The target is a bacterial DUF86 domain-containing protein.

Target sequence: MRRRSLSDRVRLLHMRDACRRALEIAQGKDLSALSPEEEASLALVRLLEILGEAARGVSEDLKSLQPEIPWREIVATRNLLIHEYFGVDMEVVAAILEQDLPSLLERLEAILQTMDHSGP

Starting antibody Fv, numbered sequentially along each chain: VH: EVQLVESGGGLVQPGGSLRLSCVASGFTFGYYLMNWVRQAPGKGLEWLSYISGRSRRIYYADSVKGRFTISRDNAKNSMYLQMNSLRAEDTAVYYCVRQLIPPFGMGSTDGSESWGQGTLVTVSS VL: DIVMTQSPLSLPVTPGEPASISCRSSQSLLREDTNFLDWYLQKPGQSPQLLIYLADLRDSGVPDRFSGSGSGTDFTLKISRVEAEDVGVYYCMQSYSGPTFGQGTRLEIK

The predicted pose of the binder on its target:
Amino acid sequence: MRRRSLSDRVRLLHMRDACRRALEIAQGKDLSALSPEEEASLALVRLLEILGEAARGVSEDLKSLQPEIPWREIVATRNLLIHEYFGVDMEVVAAILEQDLPSLLERLEAILQTMDHSGP
Amino acid sequence: EVQLVESGGGLVQPGGSLRLSCVASGFTFGYYLMNWVRQAPGKGLEWLSYISGRSRRIYYADSVKGRFTISRDNAKNSMYLQMNSLRAEDTAVYYCVRQLIPPFGMGSTDGSESWGQGTLVTVSS
Amino acid sequence: DIVMTQSPLSLPVTPGEPASISCRSSQSLLREDTNFLDWYLQKPGQSPQLLIYLADLRDSGVPDRFSGSGSGTDFTLKISRVEAEDVGVYYCMQSYSGPTFGQGTRLEIK
Repeated sequence: MRRRSLSDRVRLLHMRDACRRALEIAQGKDLSALSPEEEASLALVRLLEILGEAARGVSEDLKSLQPEIPWREIVATRNLLIHEYFGVDMEVVAAILEQDLPSLLERLEAILQTMDHSGP
Repeated sequence: EVQLVESGGGLVQPGGSLRLSCVASGFTFGYYLMNWVRQAPGKGLEWLSYISGRSRRIYYADSVKGRFTISRDNAKNSMYLQMNSLRAEDTAVYYCVRQLIPPFGMGSTDGSESWGQGTLVTVSS
Repeated sequence: DIVMTQSPLSLPVTPGEPASISCRSSQSLLREDTNFLDWYLQKPGQSPQLLIYLADLRDSGVPDRFSGSGSGTDFTLKISRVEAEDVGVYYCMQSYSGPTFGQGTRLEIK
């Protein structure tokens, strides 16, 4: 297995795990009703930051092969969450978790399956 | 289909008051940061105010701070702009704007940032 | 307030040719690695529409002939091949702090 392929695989696993954990925490909750200081809110924000940090480390080669994933937007998540307009506001967090993360997780799992079948 | 319908514009004398309404449909209103933007006739755009989904973050441009008040009623899918101490320079078309939800766009059917058709406010003696 | 300055203010173009619009801010719009600069188009008789956000990300449904670039204080909107439907007034807007618009660039077919 190529070294860059292994590094990308590890970062994709981190992205997948962050998505899975965030969706698990969010299950059954009205996220927009949580205050930003609650433990669940802090955990969700941190998981979204981890997602963006992991996406930043994915190679440009892999990103170019997966143009349907909004890599720039995912990488920017940390900056958007602290932005004056977007800020840490549970409506934004809820929208990401409800509208974006399920589809992203599905695509990450598909990519990881393809890498496993294409390995040595 | 996302729709934003402004109302409440009209002719008012300087120093008067007017209340604008924006009724939203076709999306989960409470998720979105909402904005007021105006455009004086033949002029450029001016971003006036925004209010977050649960009204926890509110902004006013210096030109209107202290005179205008933004509010929302999520149960009625409505946003409001209370305009007091109106001046001739407040004459403009006023737009209701739904902020683009950040940043991914994966699986969303809500579309892009949306603007209403605008309502005209004329401040004249 | 952050002042946004556009040039040119009027831009006549021939259909099929490229076009370029410049926007300069009175201070940096870069926070960490993100530029808080958006581009809007107002077509004749219509409400404005978002084209580009965060300097270089296209909004949903925006054709790929539109692209944004730049960082800090200098930003550019490019149209690779101008079409008749692209006529209107283009505005840049900063969202680094209290939002402010540039004065607008009128794009016309000559």

Every structure and binding effect described here is a computational prediction, not a measurement.

## Step 1: Two heavy-chain rings

Problem: The starting antibody has no reliable pose, so its contacts are unknown. What happens with heavy-chain Y32->I in CDR-H1 and P103->D in CDR-H3?

Solution: The variant ranks lower, so the parent sequence stays. Its pose is also uncertain, leaving no contacts to explain why.

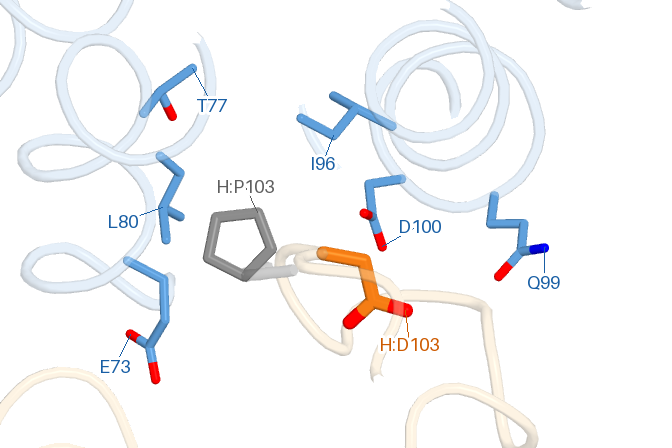
Heavy-chain P103->D, with the old side chain gray, the new one orange and target residues including E73, T77 and D100 blue. These views use one predicted model apiece and draw its polar contacts as dashes; a bond that most other predictions lack is treated as absent in the text.

## Step 2: Three loops

Problem: With the original contacts still unknown, how do heavy-chain Y31->F (CDR-H1), heavy-chain R57->D (CDR-H2) and light-chain G98->E (CDR-L3) fare together?

Solution: They are predicted to impair binding and are dropped. The antibody becomes more negative, but without a dependable structure the cause remains open.

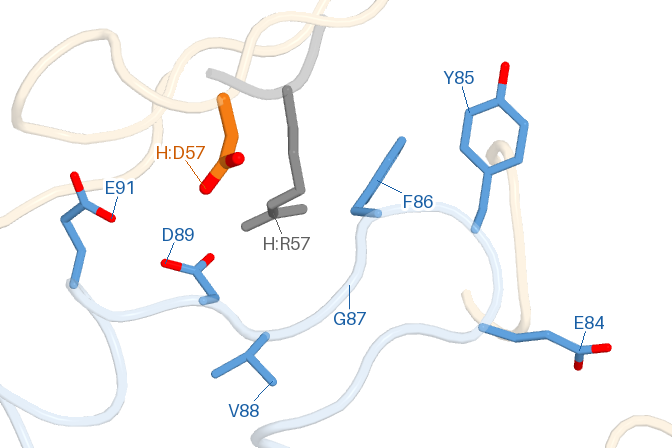
Heavy-chain R57->D with target Y85, F86 and D89.

## Step 3: Lysine in CDR-L2

Problem: Light-chain L57 has no known partner yet. What does adding a charge through L57->K do?

Solution: Predicted affinity is lower, and leucine stays. No trustworthy pose emerges to supply a reason.

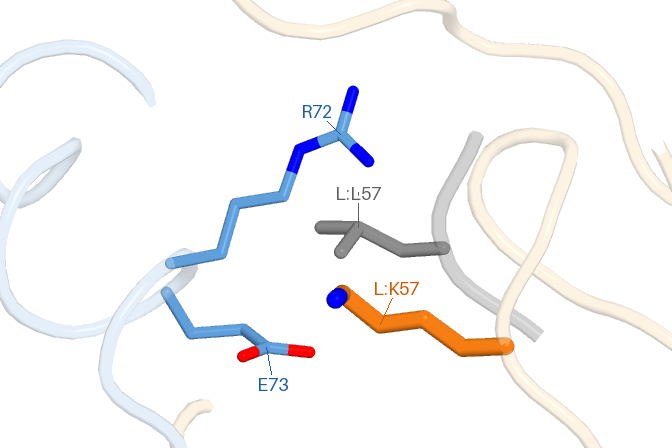
Light-chain L57->K with target R72 and E73.

## Step 4: Charge reversal in CDR-L1

Problem: The contacts of light-chain E32 are likewise unknown. What follows from E32->R?

Solution: This mutation is predicted to improve binding and enters the parent sequence. The antibody now has a defined pose, with the arginine forming salt bridges to target E49 and E53. That acidic pair would repel glutamate, and its attraction probably outweighs the like charge of nearby target R46.

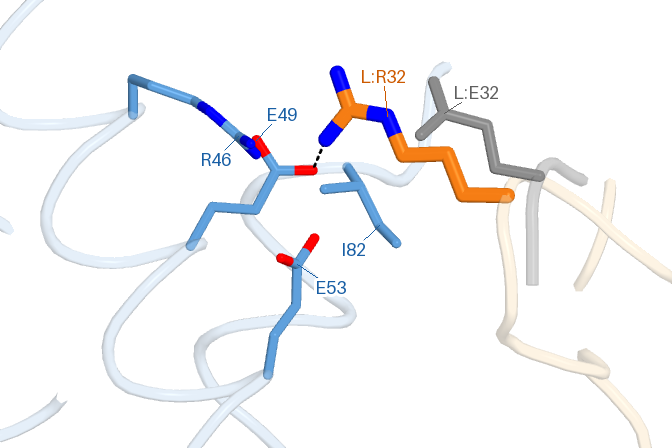
Light-chain E32->R with target R46, E49 and E53, the earlier antibody overlaid on the variant's pose.

## Step 5: Three glycines

Problem: Heavy-chain G53 grazes target D89, the heavy-chain G111 backbone hydrogen-bonds to target E73, and light-chain G98 brushes target Y85. How does combining G53->L, G111->K and G98->D turn out?

Solution: The combination ranks lower and is discarded. The pose becomes uncertain, perhaps because at least one site needs glycine's small size or flexibility.

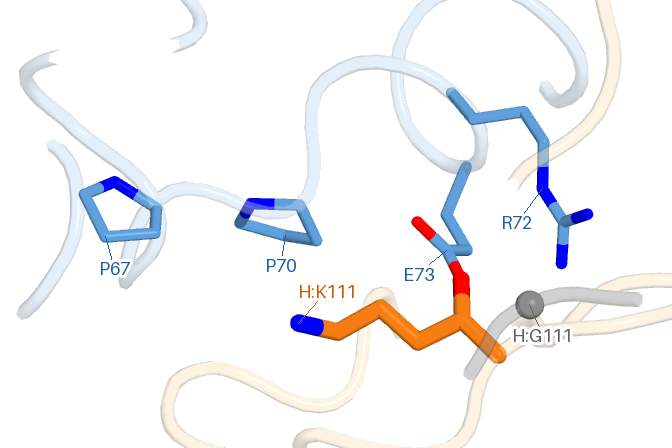
Heavy-chain G111->K with target P70, R72 and E73.

## Step 6: CDR-H1 and CDR-H3

Problem: Heavy-chain Y31 rests against target A95, while heavy-chain G107 shares a backbone-to-backbone hydrogen bond with target E68. What do Y31->D and G107->F do?

Solution: They are expected to reduce affinity sharply, and neither is kept. The antibody can no longer be placed reliably. Lost tyrosine packing or a distorted CDR-H3 could be responsible.

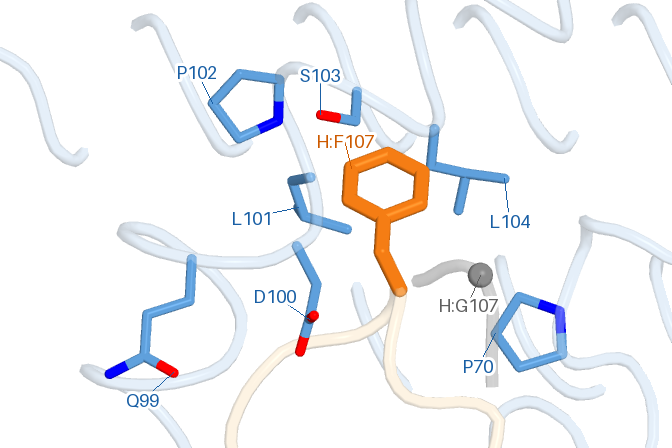
Heavy-chain G107->F overlaid on the earlier pose, with target P70, D100 and L104.

## Step 7: CDR-H3 and CDR-L2

Problem: The heavy-chain G105 backbone hydrogen-bonds to target D100, and light-chain R58 just reaches target R72. Where do G105->Y and R58->K leave the design?

Solution: It ranks far lower, so the parent sequence stands. No clear pose remains. A bulky ring replacing glycine seems the likelier cause, although neither mutation is tested alone.

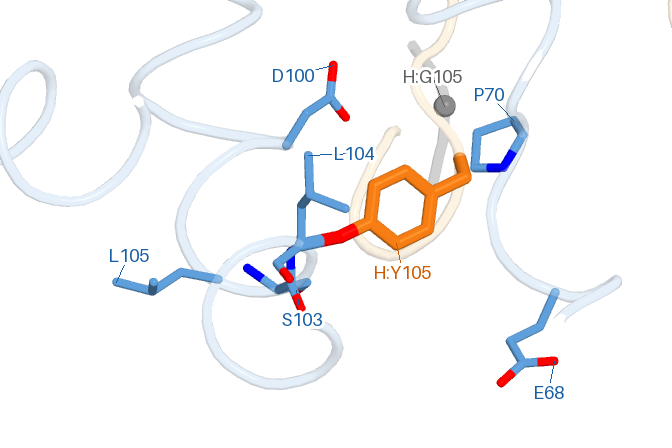
Heavy-chain G105->Y with target P70, D100 and S103.

## Step 8: CDR-H2 and CDR-L2

Problem: Heavy-chain R57 lies against target F86 and G87, hydrogen-bonding to the F86 backbone. Light-chain L54 touches target N79, and its backbone hydrogen-bonds to target R56. What about R57->D with L54->F?

Solution: Predicted affinity is much lower, and the pair is dropped. The pose is unresolved. Aspartate probably cannot reproduce arginine's reach or hydrogen donation, though the phenylalanine may also matter.

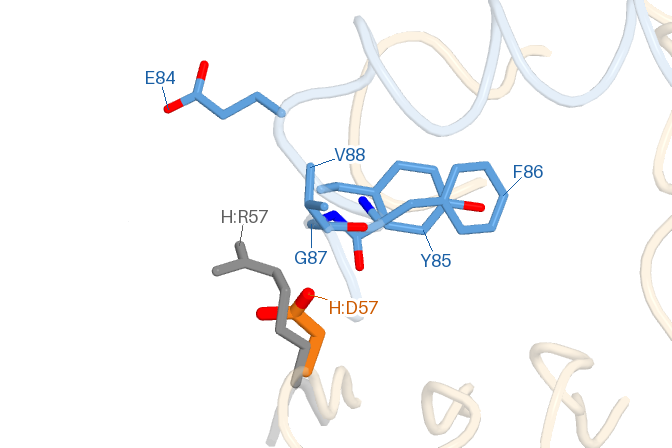
Heavy-chain R57->D overlaid on the earlier pose, with target F86 and G87.

## Step 9: A single CDR-H3 glycine

Problem: Heavy-chain G107 still bonds to the backbone of target E68. What does G107->F do alone?

Solution: It is predicted to impair binding, so glycine stays. The pose is again uncertain, possibly because the loop changes shape. The larger loss in step 6 suggests that heavy-chain Y31->D carries its own cost there.

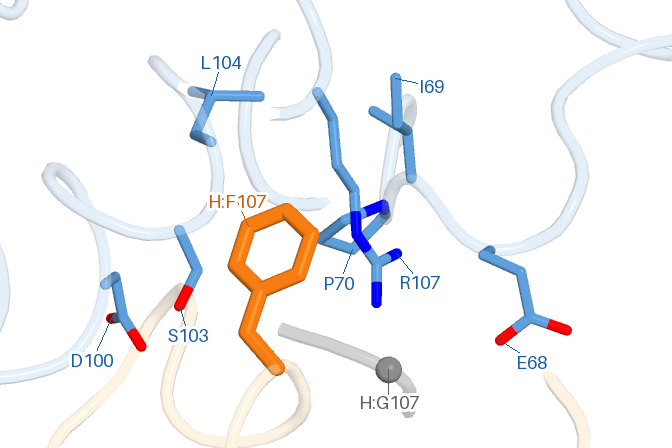
Heavy-chain G107->F with target E68, P70 and S103.

## Step 10: Three nonpolar replacements

Problem: Heavy-chain P102 touches target T77, L80, V92 and I96. Heavy-chain F104 sits among target L51, P70, E73, I74, T77, I96 and D100, while light-chain R31 skims target I82 and H83. How do P102->V, F104->M and R31->I fare?

Solution: They are expected to enhance affinity greatly, and all join the parent sequence. The pose shifts. Valine meets target E73 and L80, and isoleucine rests on target H83. Methionine contacts target L51, I74, T77, I96 and D100, keeping a backbone hydrogen bond to D100.

Heavy-chain Y31 and N35 gain hydrogen bonds to target E98 and Y85 respectively, while heavy-chain R54 loses its salt bridge to target E91. A more adaptable CDR-H3 may fit the helices better, but no single mutation can take the credit.

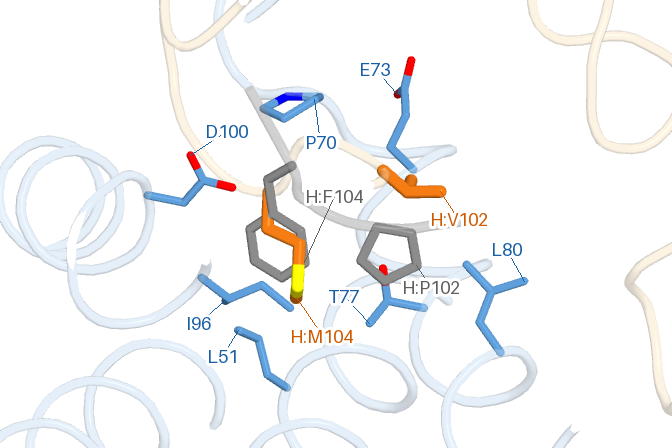
Heavy-chain F104->M and P102->V with target L51, E73, L80 and I96.

## Step 11: Phenylalanine in the shifted pose

Problem: Heavy-chain G107 now has no consistent target partner. What does G107->F do here?

Solution: The variant ranks far lower and is set aside. The new residue contacts target P70, D100, S103, L104 and R107, but heavy-chain N35 loses target Y85 and heavy-chain Y31 loses target E91. Accommodating the ring may displace other loops.

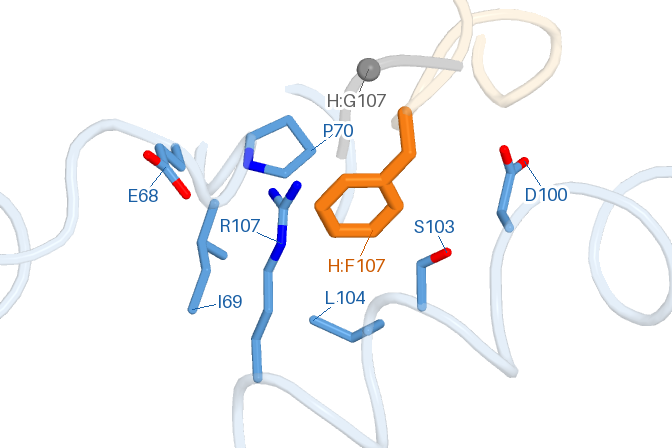
Heavy-chain G107->F with target P70, L104 and R107.

## Step 12: Larger side chains

Problem: Heavy-chain M104 nestles by target L51, I74 and I96. Light-chain D33 makes a salt bridge to target R78 and a hydrogen bond to target N79, and light-chain S95 touches target Y85. What results from M104->Y, D33->W and S95->L?

Solution: They are predicted to impair binding severely, and none is retained. With no reliable pose, crowding and the loss of aspartate's polar contacts are only plausible explanations.

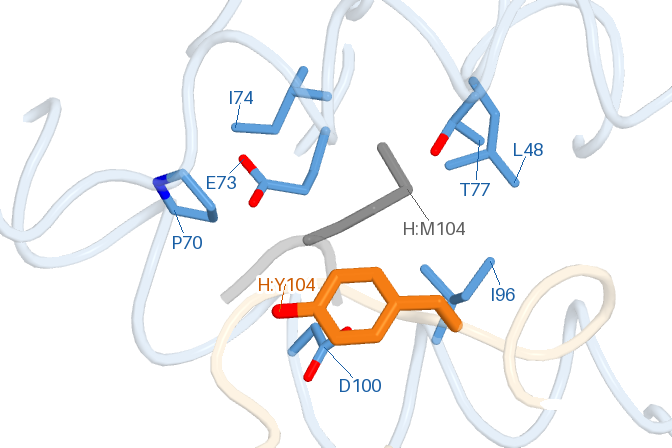
Heavy-chain M104->Y overlaid on the earlier pose, with target I74, T77 and I96.

## Step 13: CDR-H1 and CDR-L2

Problem: Heavy-chain G30 makes glancing contact with target E91, and light-chain D56 forms a salt bridge with target R72. What is the effect of G30->Y with D56->E?

Solution: Predicted affinity is higher, making this the parent sequence. Tyrosine lies against target S32, and glutamate preserves the salt bridge. Heavy-chain Y31 trades target E91 for Q99, light-chain R32 gains target I82, and heavy-chain N35 loses target Y85. The added packing may explain the gain, though the two mutations cannot be separated.

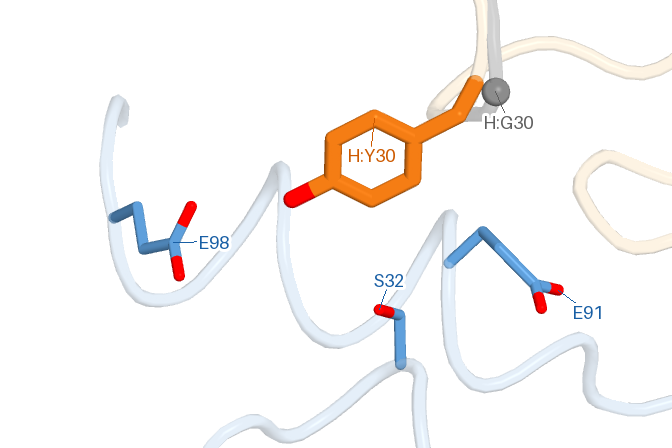
Heavy-chain G30->Y with target S32, E91 and E98.

## Step 14: A hydroxyl in CDR-H3

Problem: Heavy-chain V102 contacts target E73 and L80. What happens with V102->T, similar in shape but polar?

Solution: It is expected to reduce affinity, so valine remains. Threonine touches target I96 and hydrogen-bonds to target D100, while heavy-chain M104 loses its own bond to D100 and its contact with target L51. The hydroxyl apparently draws the loop into a less favorable arrangement.

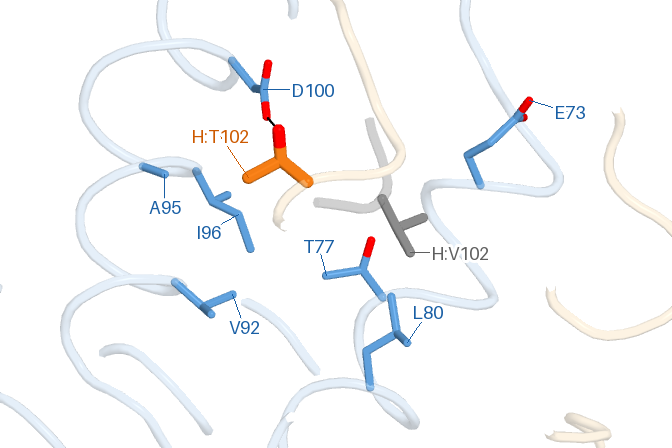
Heavy-chain V102->T with target E73, L80, I96 and D100.

## Step 15: Two rings and an acid

Problem: Heavy-chain Y50 leans on target Y85, light-chain D33 pairs with target R78 and N79, and light-chain F36 touches target L80 and H83. How do Y50->I, D33->M and F36->Y fare?

Solution: The trio ranks far lower and is dropped. Its pose is unclear. As in step 12, removing the aspartate is a suspect, but the accompanying mutations could equally matter.

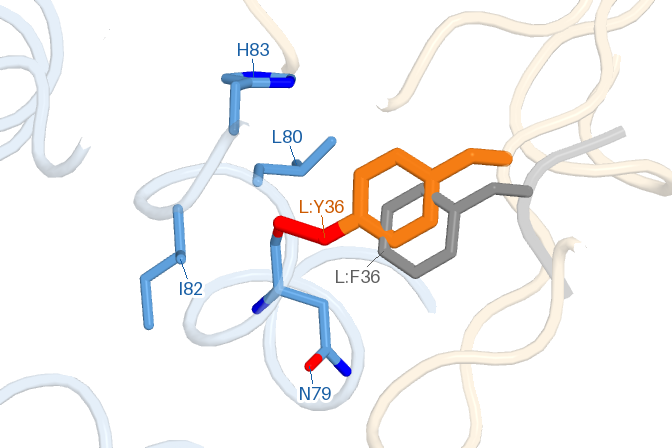
Light-chain F36->Y with target N79, L80 and H83.

## Step 16: Heavy-chain position 107

Problem: Heavy-chain G107 still lacks a stable contact. With the step 13 mutations present, what does G107->F do?

Solution: Predicted affinity is far lower, and glycine stays. The ring reaches target P70, S103 and L104, but heavy-chain V102 loses target E73, and heavy-chain M104 loses target L51 and its hydrogen bond to target D100. Bulk here probably disturbs the loop, consistent with every earlier attempt.

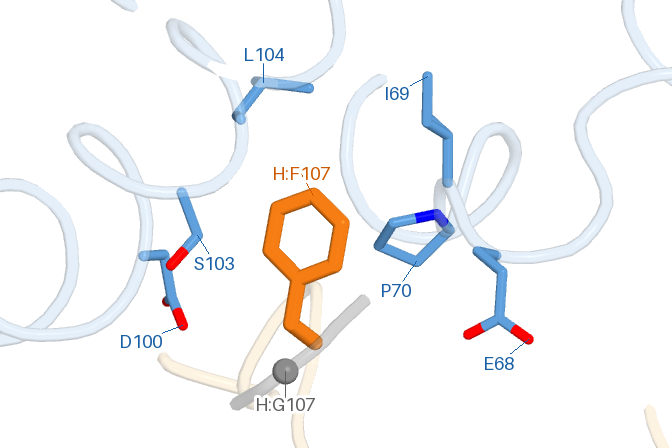
Heavy-chain G107->F with target P70, S103 and L104, the earlier antibody overlaid on the variant's pose.

## What the target wants

The best design comes from step 13 and ranks far higher than the start, with a confidently predicted interface. It carries heavy-chain G30->Y, P102->V and F104->M, and light-chain R31->I, E32->R and D56->E.

Final sequence: VH: EVQLVESGGGLVQPGGSLRLSCVASGFTFYYYLMNWVRQAPGKGLEWLSYISGRSRRIYYADSVKGRFTISRDNAKNSMYLQMNSLRAEDTAVYYCVRQLIVPMGMGSTDGSESWGQGTLVTVSS VL: DIVMTQSPLSLPVTPGEPASISCRSSQSLLIRDTNFLDWYLQKPGQSPQLLIYLAELRDSGVPDRFSGSGSGTDFTLKISRVEAEDVGVYYCMQSYSGPTFGQGTRLEIK

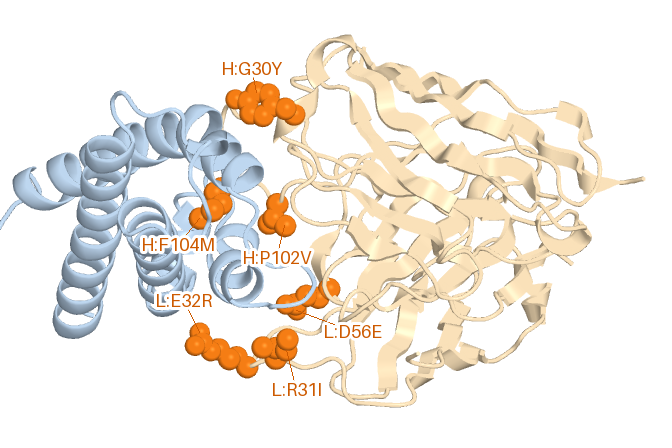
The whole final complex, with the target pale blue, the antibody pale orange and side chains that differ from the start as orange spheres.

The predictions favor a nonpolar CDR-H3 against the target's helices: heavy-chain V102 by target L80, heavy-chain M104 among target L51, I74 and I96, and heavy-chain M106 by target I69. Around it, they favor tyrosines at heavy-chain 30, 31 and 50, and heavy-chain R54 and R57 opposite target D30 and D89.

On the light chain, the modelled interface uses nonpolar I31 and F36 against target H83, and acidic D33 and E56 against target R78 and R72. Arginine is preferred to glutamate at light-chain 32, although its early salt bridges give way to packing against target N79 and I82.

The predictions argue against phenylalanine at heavy-chain 107, threonine at heavy-chain 102 and lysine at light-chain 57. Combined mutations suggest, less firmly, leaving heavy-chain Y31, R57 and G105 and light-chain D33 alone. Above all, they disfavor new contacts that unseat the existing CDR-H3 packing.